Side-chain replacements in a minibinder against a Thermoprotei nucleotidyl transferase domain

The target is a polymerase nucleotidyl transferase domain-containing protein from a Thermoprotei archaeon, and the sequence used may be a single domain of it.

Target sequence: MLKERLREIIEDVVIENYLEGLESIVKELVSKFRPLSVIIAGSLAERRFVLGLSDIDILVITSESPNDRFMLRAIGNTDVEISFFSYDEVIHAIRRGNQFIKNAIINGKEVYGDIKHRILKIISNK

The site spans strands bearing acidic and hydrophobic side chains, along with neighbouring loops and helices. A 64-residue minibinder meets it with two helices.

Starting binder: MNREIDFVIEFTRFRLALLRADFLKVTSRFGRFDPIDTFDFYQSLKYRVSDRAARRIRELARRQ

The predicted pose of the binder on its target:
């Protein structure tokens, strides 16, 4: 079941070594920043990824407002854009109509942490 | 390898690189703009550029 679901994602959009590269990056983020959540977002999560053109977007949700908000990594020729915002900043942004953050919560894939569902309840209840 | 498709990809990557550079310059300035709103604007521009390129690539691929 899990292996079959991962294979569907890989076969449609990404090469096997992209999975290993993404895992390595997520482990680095968790170890270094101890975030509340790491969410894969953007074109990859929204099923509009174009190999050779698209980058990979990662949203890192932190407990406190971060000093540095942007980090760049790469997997082969694909850039990985990593952004850092606190939980409070994310909630506030969704309430103001921020489209990227809203899409990251609705369509994103949370690969670390367990707060995506909590944020979904908040935006559903208003 | 389709040369027209390769050109669209390379030119688009160049445009996206310039867009990112401008975004990073803006984010280095504090106190004037909300960082998460600046990020959202950057992402909207990135989406428009990428989506147009993807549509063009699909059109060219159909011509084969």
């Amino acid at each position: 079941m899990l292996k079959e679901r991962l294979r569907e994602i890989i076969e449609d959009v990404v090469i096997e070594n992209y999975l290993e590269g993404l895992e390595s990056i997520v482990k680095e983020l968790v170890s270094k920043f101890r975030p509340l959540s790491v969410i894969i977002a953007g074109s990859l999560a929204e099923r509009r990824f174009v190999l050779g053109l698209s980058d990979i977007d990662i949203l890192v949700i932190t407990s406190e407002s971060p000093n540095d908000r942007f980090m760049l990594r790469a997997i082969g020729n694909t850039d990985v854009e990593i952004s850092f915002f606190s939980y409070d900043e994310v909630i506030h942004a969704i309430r103001r109509g921020n489209q990227f953050i809203k899409n990251a919560i609705i369509n994103g894939k949370e690969v670390y942490g367990d707060i995506k569902h909590r944020i979904l309840k908040i935006i559903s209840n208003k | 390898m389709n040369r027209e498709i390769d050109f669209v990809i390379e030119f688009t990557r160049f445009r996206l690189a310039l867009l990112r550079a401008d975004f990073l310059k803006v984010t280095s300035r504090f106190g004037r703009f909300d960082p998460i709103d600046t990020f959202d604007f950057y992402q909207s521009l990135k989406y428009r550029v990428s989506d147009r390129a993807a549509r063009r690539i699909r059109e060219l691929a159909r011509r084969q």

Every structure here, and every gain, loss or lack of change in binding, is a computed estimate rather than a measurement. Each round makes several replacements in the binder and is compared with the parent sequence, the best design so far.

Round 1. Pro35Phe + Ile36Ala + Lys46Leu alters the second helix. Pro35 rests on target Arg69, Ile36 lies among target Phe85, Glu89, Ala93 and Ile101, and Lys46 forms salt bridges with target Asp55, Asp57 and Glu81. Predicted binding is greatly reduced. No reliable placement of the binder emerges; plausibly, alanine underfills a hydrophobic hollow while leucine leaves the acids without a partner.

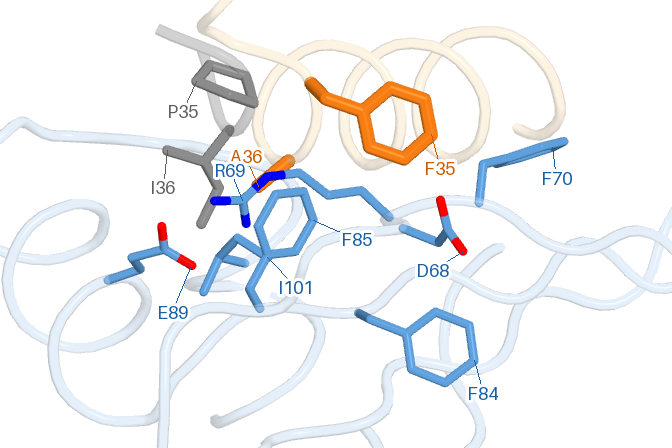
Ile36Ala and Pro35Phe, laid onto the parent's pose near target Arg69, Phe85 and Ile101, with old side chains gray, new ones orange and target residues blue. Dashes in these pictures mark polar contacts in a single prediction; the description keeps to bonds found in a majority of the models.

Round 2. In Leu18Ala + Ile36Leu + Gln43Lys, first-helix Leu18 has no lasting target contact, Ile36 occupies the hollow by target Phe85, and Gln43 hydrogen-bonds to target Asp57 and touches Phe100. The modelled interaction gets weaker. Leu36 loses target Ile101, while Lys43 gains salt bridges to target Asp57 and Glu81. Crowding of positive charge beside binder Lys46 may offset that gain.

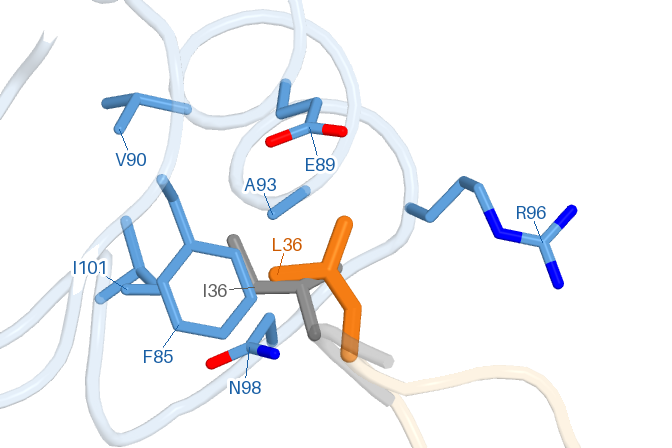
Ile36Leu beside target Phe85, Glu89, Ala93 and Ile101.

Round 3. Arg13Val + Lys46Asn + Ala53Leu replaces the lysine facing the target's acids and two peripheral residues: Arg13 grazes target Gly52 and Asn77, and Ala53 grazes target Leu53. The variant is a much poorer predicted binder. Its position on the target is uncertain, but short, neutral asparagine probably cannot stand in for the lysine.

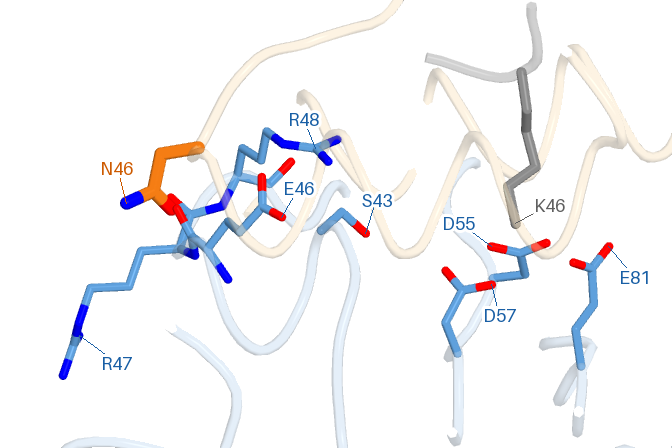
Lys46Asn, laid onto the parent's pose near target Asp55, Asp57 and Glu81.

Round 4. Leu24Phe + Ile36Leu + Lys46Arg changes the first-helix leucine on target Phe70, the isoleucine by target Phe85 and the salt-bridging lysine. Predicted binding is sharply reduced. Phe24 still meets target Phe70 and Arg46 keeps the salt bridges, though binder Gln43 loses its hydrogen bond to target Asp57. The contacts hardly explain so large a drop; the bulkier side chains may fit less comfortably.

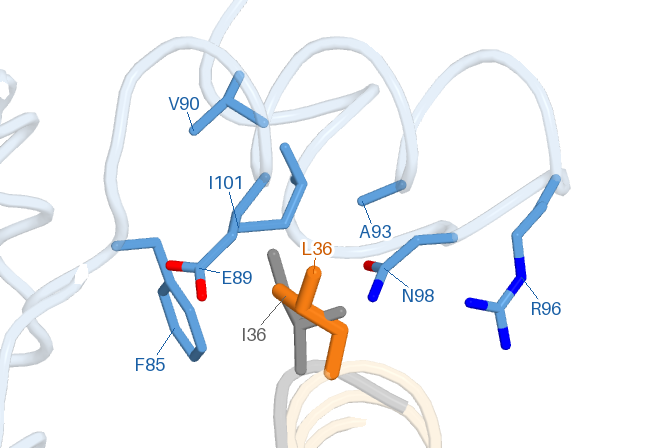
Ile36Leu with target Phe85, Ala93, Asn98 and Ile101.

Round 5. Ile9Lys + Ile36Leu + Tyr47Lys involves first-helix Ile9, which skims target Gly52 and Leu53, Ile36 in its hollow, and second-helix Tyr47, which leans on target Arg48. Predicted binding is improved, and this becomes the parent sequence. Lys9 hydrogen-bonds to the backbone of target Leu51. Lys47 sits near the like-charged target Arg48, but binder Asp51 now pairs with that arginine. Since Leu36 also appears in two weaker variants, the lysines seem the likelier source of the gain.

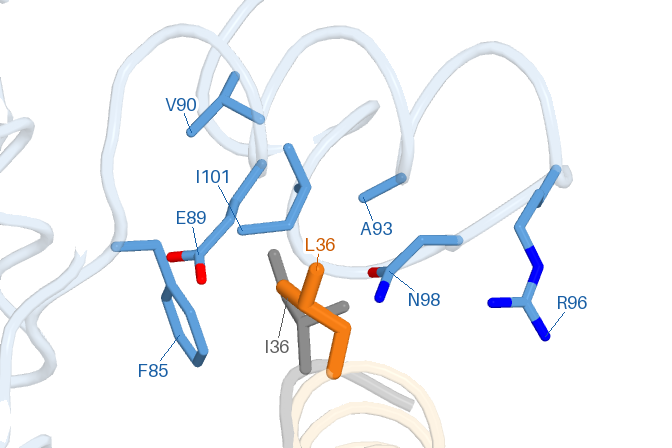
Ile36Leu among target Phe85, Glu89, Ala93 and Asn98.

Round 6. Lys9Tyr + Arg20Asn + Leu24Met falls on the first helix. Lys9 bonds to the target's Leu51 backbone, and Leu24 touches target Phe70. Arg20 lies across target Phe70 and Leu72 and pairs with Asp79 and Glu81. The set is predicted to weaken binding greatly. Tyr9 loses the backbone bond, Met24 stays on target Phe70, and Asn20 only hydrogen-bonds to target Glu81, probably being too short to cover the strands.

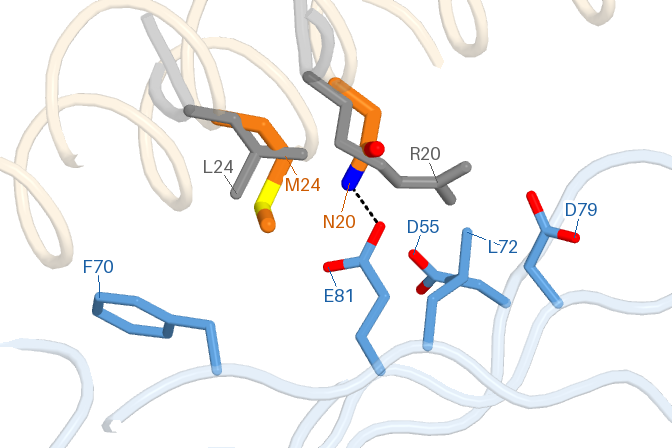
Arg20Asn and Leu24Met facing target Phe70, Leu72, Asp79 and Glu81.

Round 7. Arg20Met + Leu24Ile + Phe39Tyr changes the same arginine, the leucine on target Phe70, and second-helix Phe39, which sits against target Ser83, Phe85 and Phe100. The result is a poorer predicted binder. Met20 retains much of the packing without the salt bridges, Ile24 keeps its contact, and Tyr39 adds a hydrogen bond to target Ser83. Lost charge pairing, or a hydroxyl in a largely nonpolar spot, could be responsible.

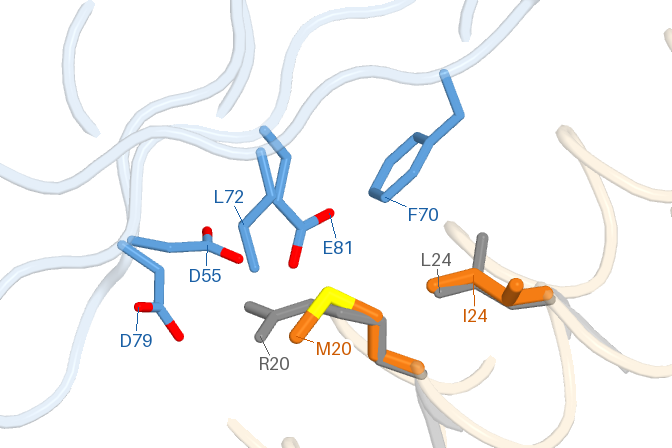
Arg20Met and Leu24Ile near target Phe70, Leu72, Asp79 and Glu81.

Round 8. Arg29Ser + Phe33Asp + Pro35Leu covers the connecting loop and the start of the second helix. Arg29 and Phe33 make no persistent target contact, while Pro35 touches target Arg69. The modelled interaction gets stronger, and the variant becomes the parent sequence. Asp33 pairs with target Arg96 and hydrogen-bonds to His92, Leu35 reaches target Phe70 as well as Arg69, and binder Arg32 engages target Glu89 and His92. Ser29 stays clear of the target. Charge pairing and added packing probably both help, outweighing a few contacts lost elsewhere.

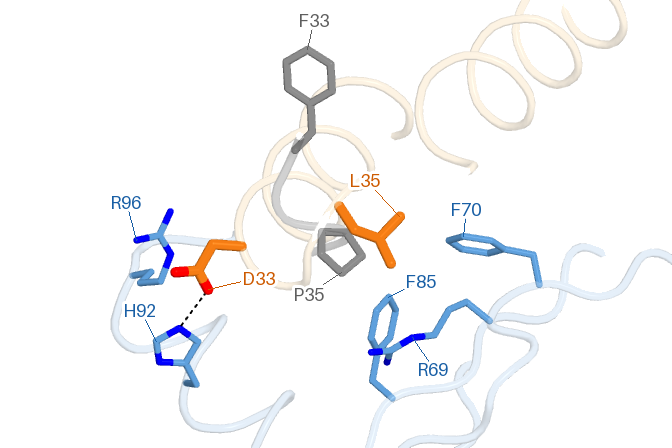
Pro35Leu and Phe33Asp with target Arg69, Phe70, His92 and Arg96.

Round 9. Arg32Gln + Leu36Tyr + Ala53Asn replaces the arginine on target Glu89 and His92, the leucine on target Phe85 and Ala93, and the alanine now against target Leu53. Predicted binding is reduced. Gln32 and Asn53 only brush the target, and Tyr36 trades target Ala93 for Glu89, suggesting that a ring sits less deeply in the hollow.

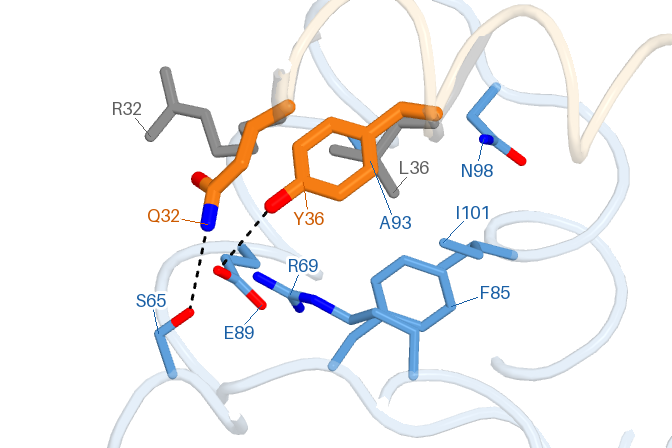
Leu36Tyr and Arg32Gln near target Arg69, Phe85, Glu89 and Ala93.

Round 10. In Phe23His + Leu35Arg + Ala54Ser, first-helix Phe23 and second-helix Leu35 both lie against target Phe70, Leu35 also meets target Arg69, and Ala54 skims target Val50 and Leu53. The modelled interaction gets much weaker. Neither His23 nor Arg35 holds target Phe70, and Arg35 brings positive charge beside target Arg69. Ser54 changes little, so lost hydrophobic cover and repulsion are the likely causes.

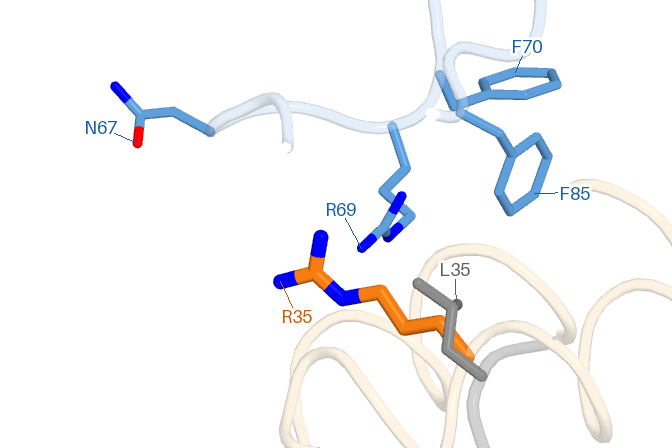
Leu35Arg next to target Arg69, Phe70 and Phe85.

Round 11. Phe23Leu + Leu36Phe + Asp51Tyr alters the ring on target Phe70, the leucine by target Phe85 and Ala93, and the second-helix aspartate paired with target Arg48. This is predicted to weaken binding. Leu23 and Tyr51 make no lasting target contact, and Phe36 leaves target Ala93 for Arg69 and Glu89. Any of these losses could contribute.

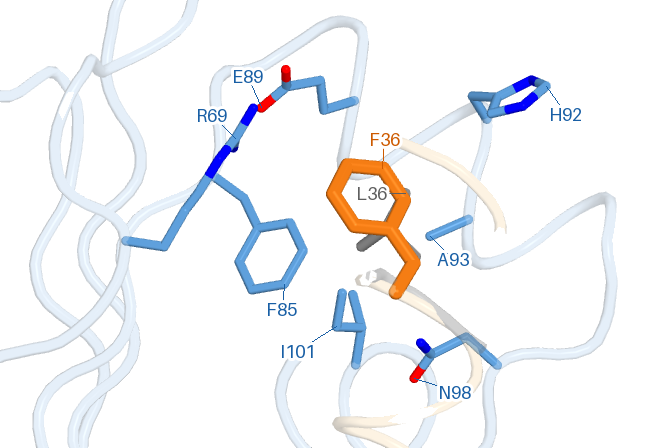
Leu36Phe amid target Arg69, Phe85, Glu89 and Ala93.

Round 12. Arg32Lys + Phe39Ile + Ala54Asp changes the arginine bonded to target His92, the phenylalanine spanning target Phe70, Ser83, Phe85 and Phe100, and the alanine near target Val50. The variant is a poorer predicted binder. Lys32 keeps only target Glu89, Ile39 keeps only target Phe85 and Phe100, and Asp54 remains peripheral. Binder Asp51 also parts from target Arg48. Isoleucine probably cannot cover what the ring does.

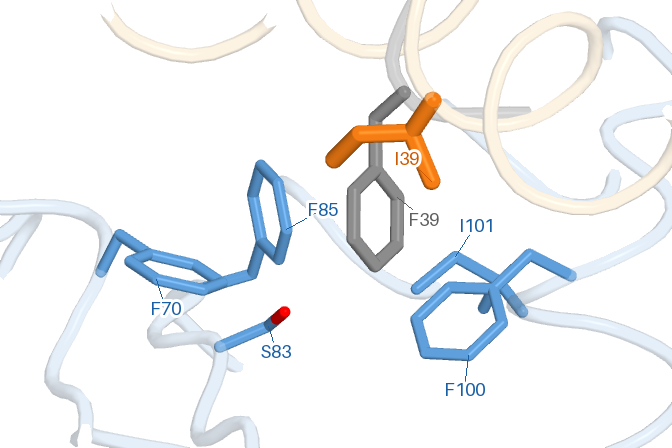
Phe39Ile against target Phe70, Ser83, Phe85 and Phe100.

Round 13. In Arg20Leu + Leu36Glu + Tyr42Met, Arg20 pairs with target Asp55, Asp79 and Glu81, Leu36 occupies the hollow, and second-helix Tyr42 hydrogen-bonds to target Glu81. Predicted binding is greatly reduced. The model finds no dependable arrangement, perhaps because the acids lose partners while a negative charge enters the hollow near target Glu89.

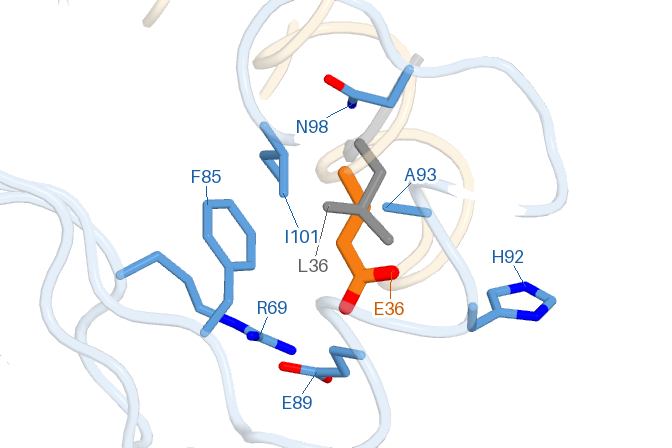
Leu36Glu, laid onto the parent's pose near target Phe85, Glu89 and Ala93.

Round 14. Arg20Asn + Asp40Gln + Lys46His replaces both basic residues facing target Asp55 and Glu81, plus second-helix Asp40, which hydrogen-bonds to the backbone of target Gln99 and Phe100. The modelled interaction gets far weaker. With no trustworthy pose to inspect, the simplest inference is that asparagine and mostly neutral histidine leave the acids uncompensated.

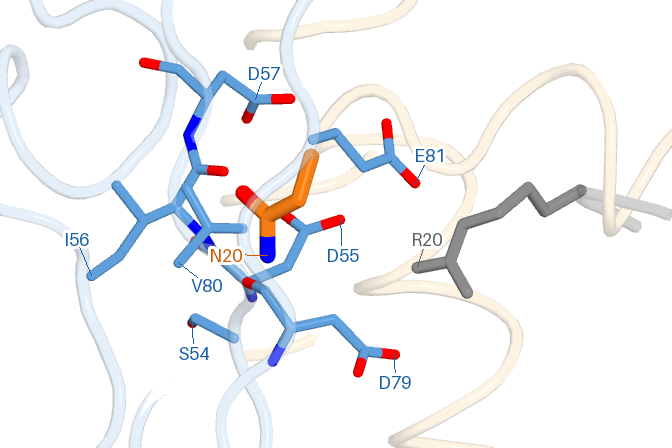
Arg20Asn, laid onto the parent's pose near target Asp55, Asp79 and Glu81.

Round 15. Arg32Tyr + Asp33Tyr + Asp40Asn changes the pair that engages target Glu89, His92 and Arg96, and the aspartate bonded to the target's backbone. Predicted binding is reduced. Neither tyrosine settles on the target, and binder Leu35 and Phe39 slip off target Phe70. Asn40 keeps the backbone bonds, which points toward the tyrosines, although the lost charge at 40 may also matter.

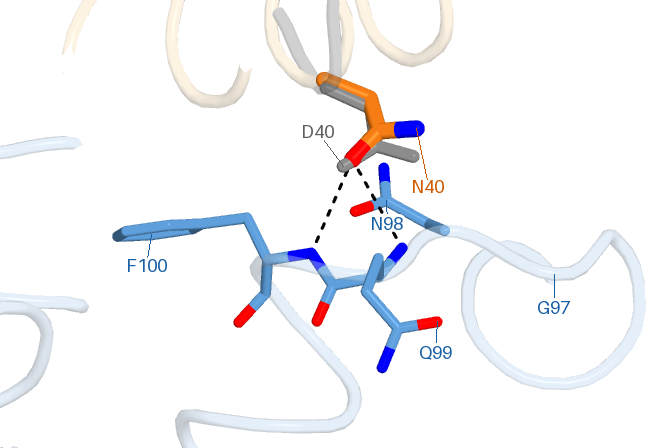
Asp40Asn beside target Asn98, Gln99 and Phe100.

Round 16. Arg20Tyr + Leu36Ile + Ala54Arg replaces the arginine among the target's acids, the leucine in the hollow and the alanine near target Val50. Predicted binding is essentially unchanged, and the parent sequence stays. Tyr20 lies on target Leu72 and Glu81 without salt bridges, and Ile36 adds target Glu89. Arg54 touches target Val50 and bonds to the backbone of target Arg48 despite their like charges. These gains may offset a loss at 20, or a large ring may serve adequately there.

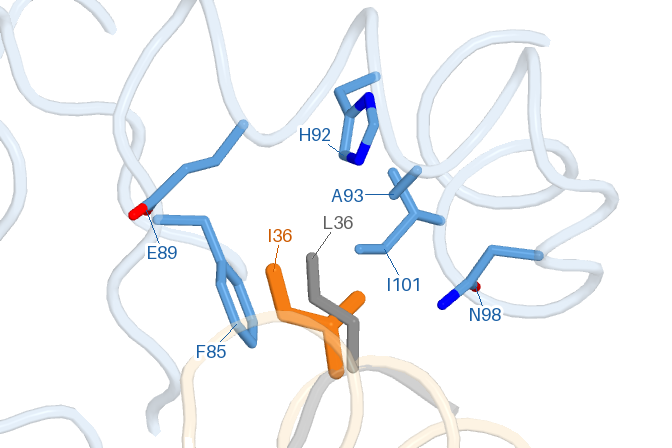
Leu36Ile with target Phe85, Glu89, Ala93 and Asn98.

Round 17. Phe39Met + Tyr42Asn + Gln43Val alters the middle of the second helix, where Phe39 meets the target's aromatic patch, Tyr42 bonds to target Glu81 and Gln43 touches target Phe100. The variant is a far poorer predicted binder. Met39 loses target Ser83, Asn42 loses contact altogether, and Val43 stays on target Phe100. Binder Lys46 gives up target Asp55 and Asp57, suggesting that its neighbours help position it.

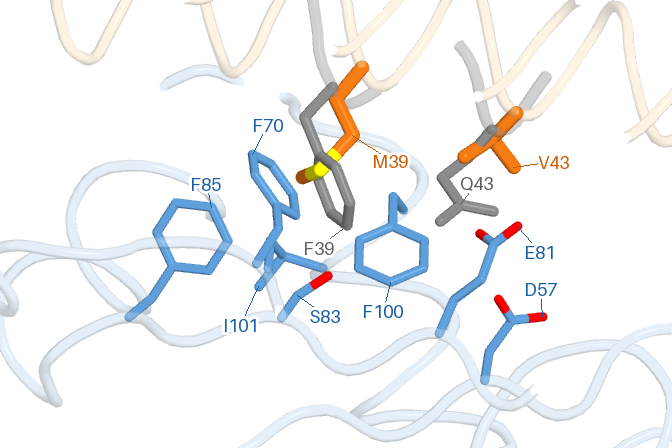
Phe39Met and Gln43Val near target Asp57, Ser83, Phe85 and Phe100.

The best design overall comes from round 8 and carries Ile9Lys + Arg29Ser + Phe33Asp + Pro35Leu + Ile36Leu + Tyr47Lys. It is a far better predicted binder than the start, with a confidently modelled interface.

Final binder: MNREIDFVKEFTRFRLALLRADFLKVTSSFGRDDLLDTFDFYQSLKKRVSDRAARRIRELARRQ

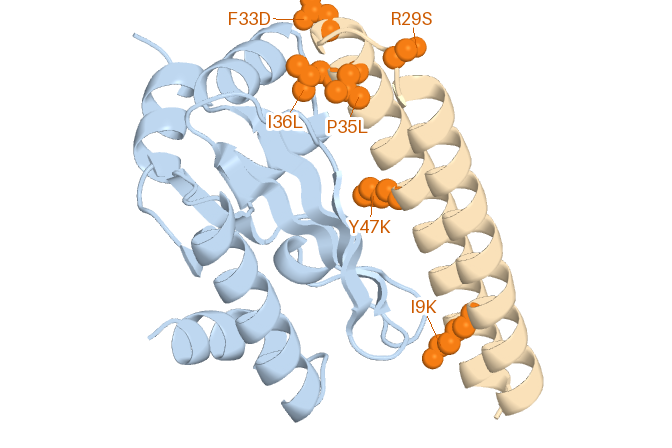
The final complex, with the target pale blue, the binder pale orange and side chains that differ from the start as orange spheres.

No replacement is tested alone, so preferences at single positions are inferences. At the centre, the predictions favor binder Lys46, Arg20 and Tyr42 facing the target's acidic cluster of Asp55, Asp57, Asp79 and Glu81. Every variant that replaces Lys46, even with arginine, is a much poorer predicted binder. Position 20 appears to need a large side chain, with tyrosine a possible alternative.

On the hydrophobic patch around target Phe70, Phe85 and Phe100, they favor binder Phe23, Leu24, Leu35 and Phe39, with leucine or isoleucine at 36 and Asp40 against the adjoining target backbone. At the rim, they favor binder Arg32 and Asp33 by target His92 and Arg96, Asp51 by target Arg48, and Lys9 on the target's Leu51 backbone.

The predictions argue against small, charged or aromatic residues at binder position 36, positive charge at 35, tyrosines at 32 and 33, and shorter side chains at 39 and 42.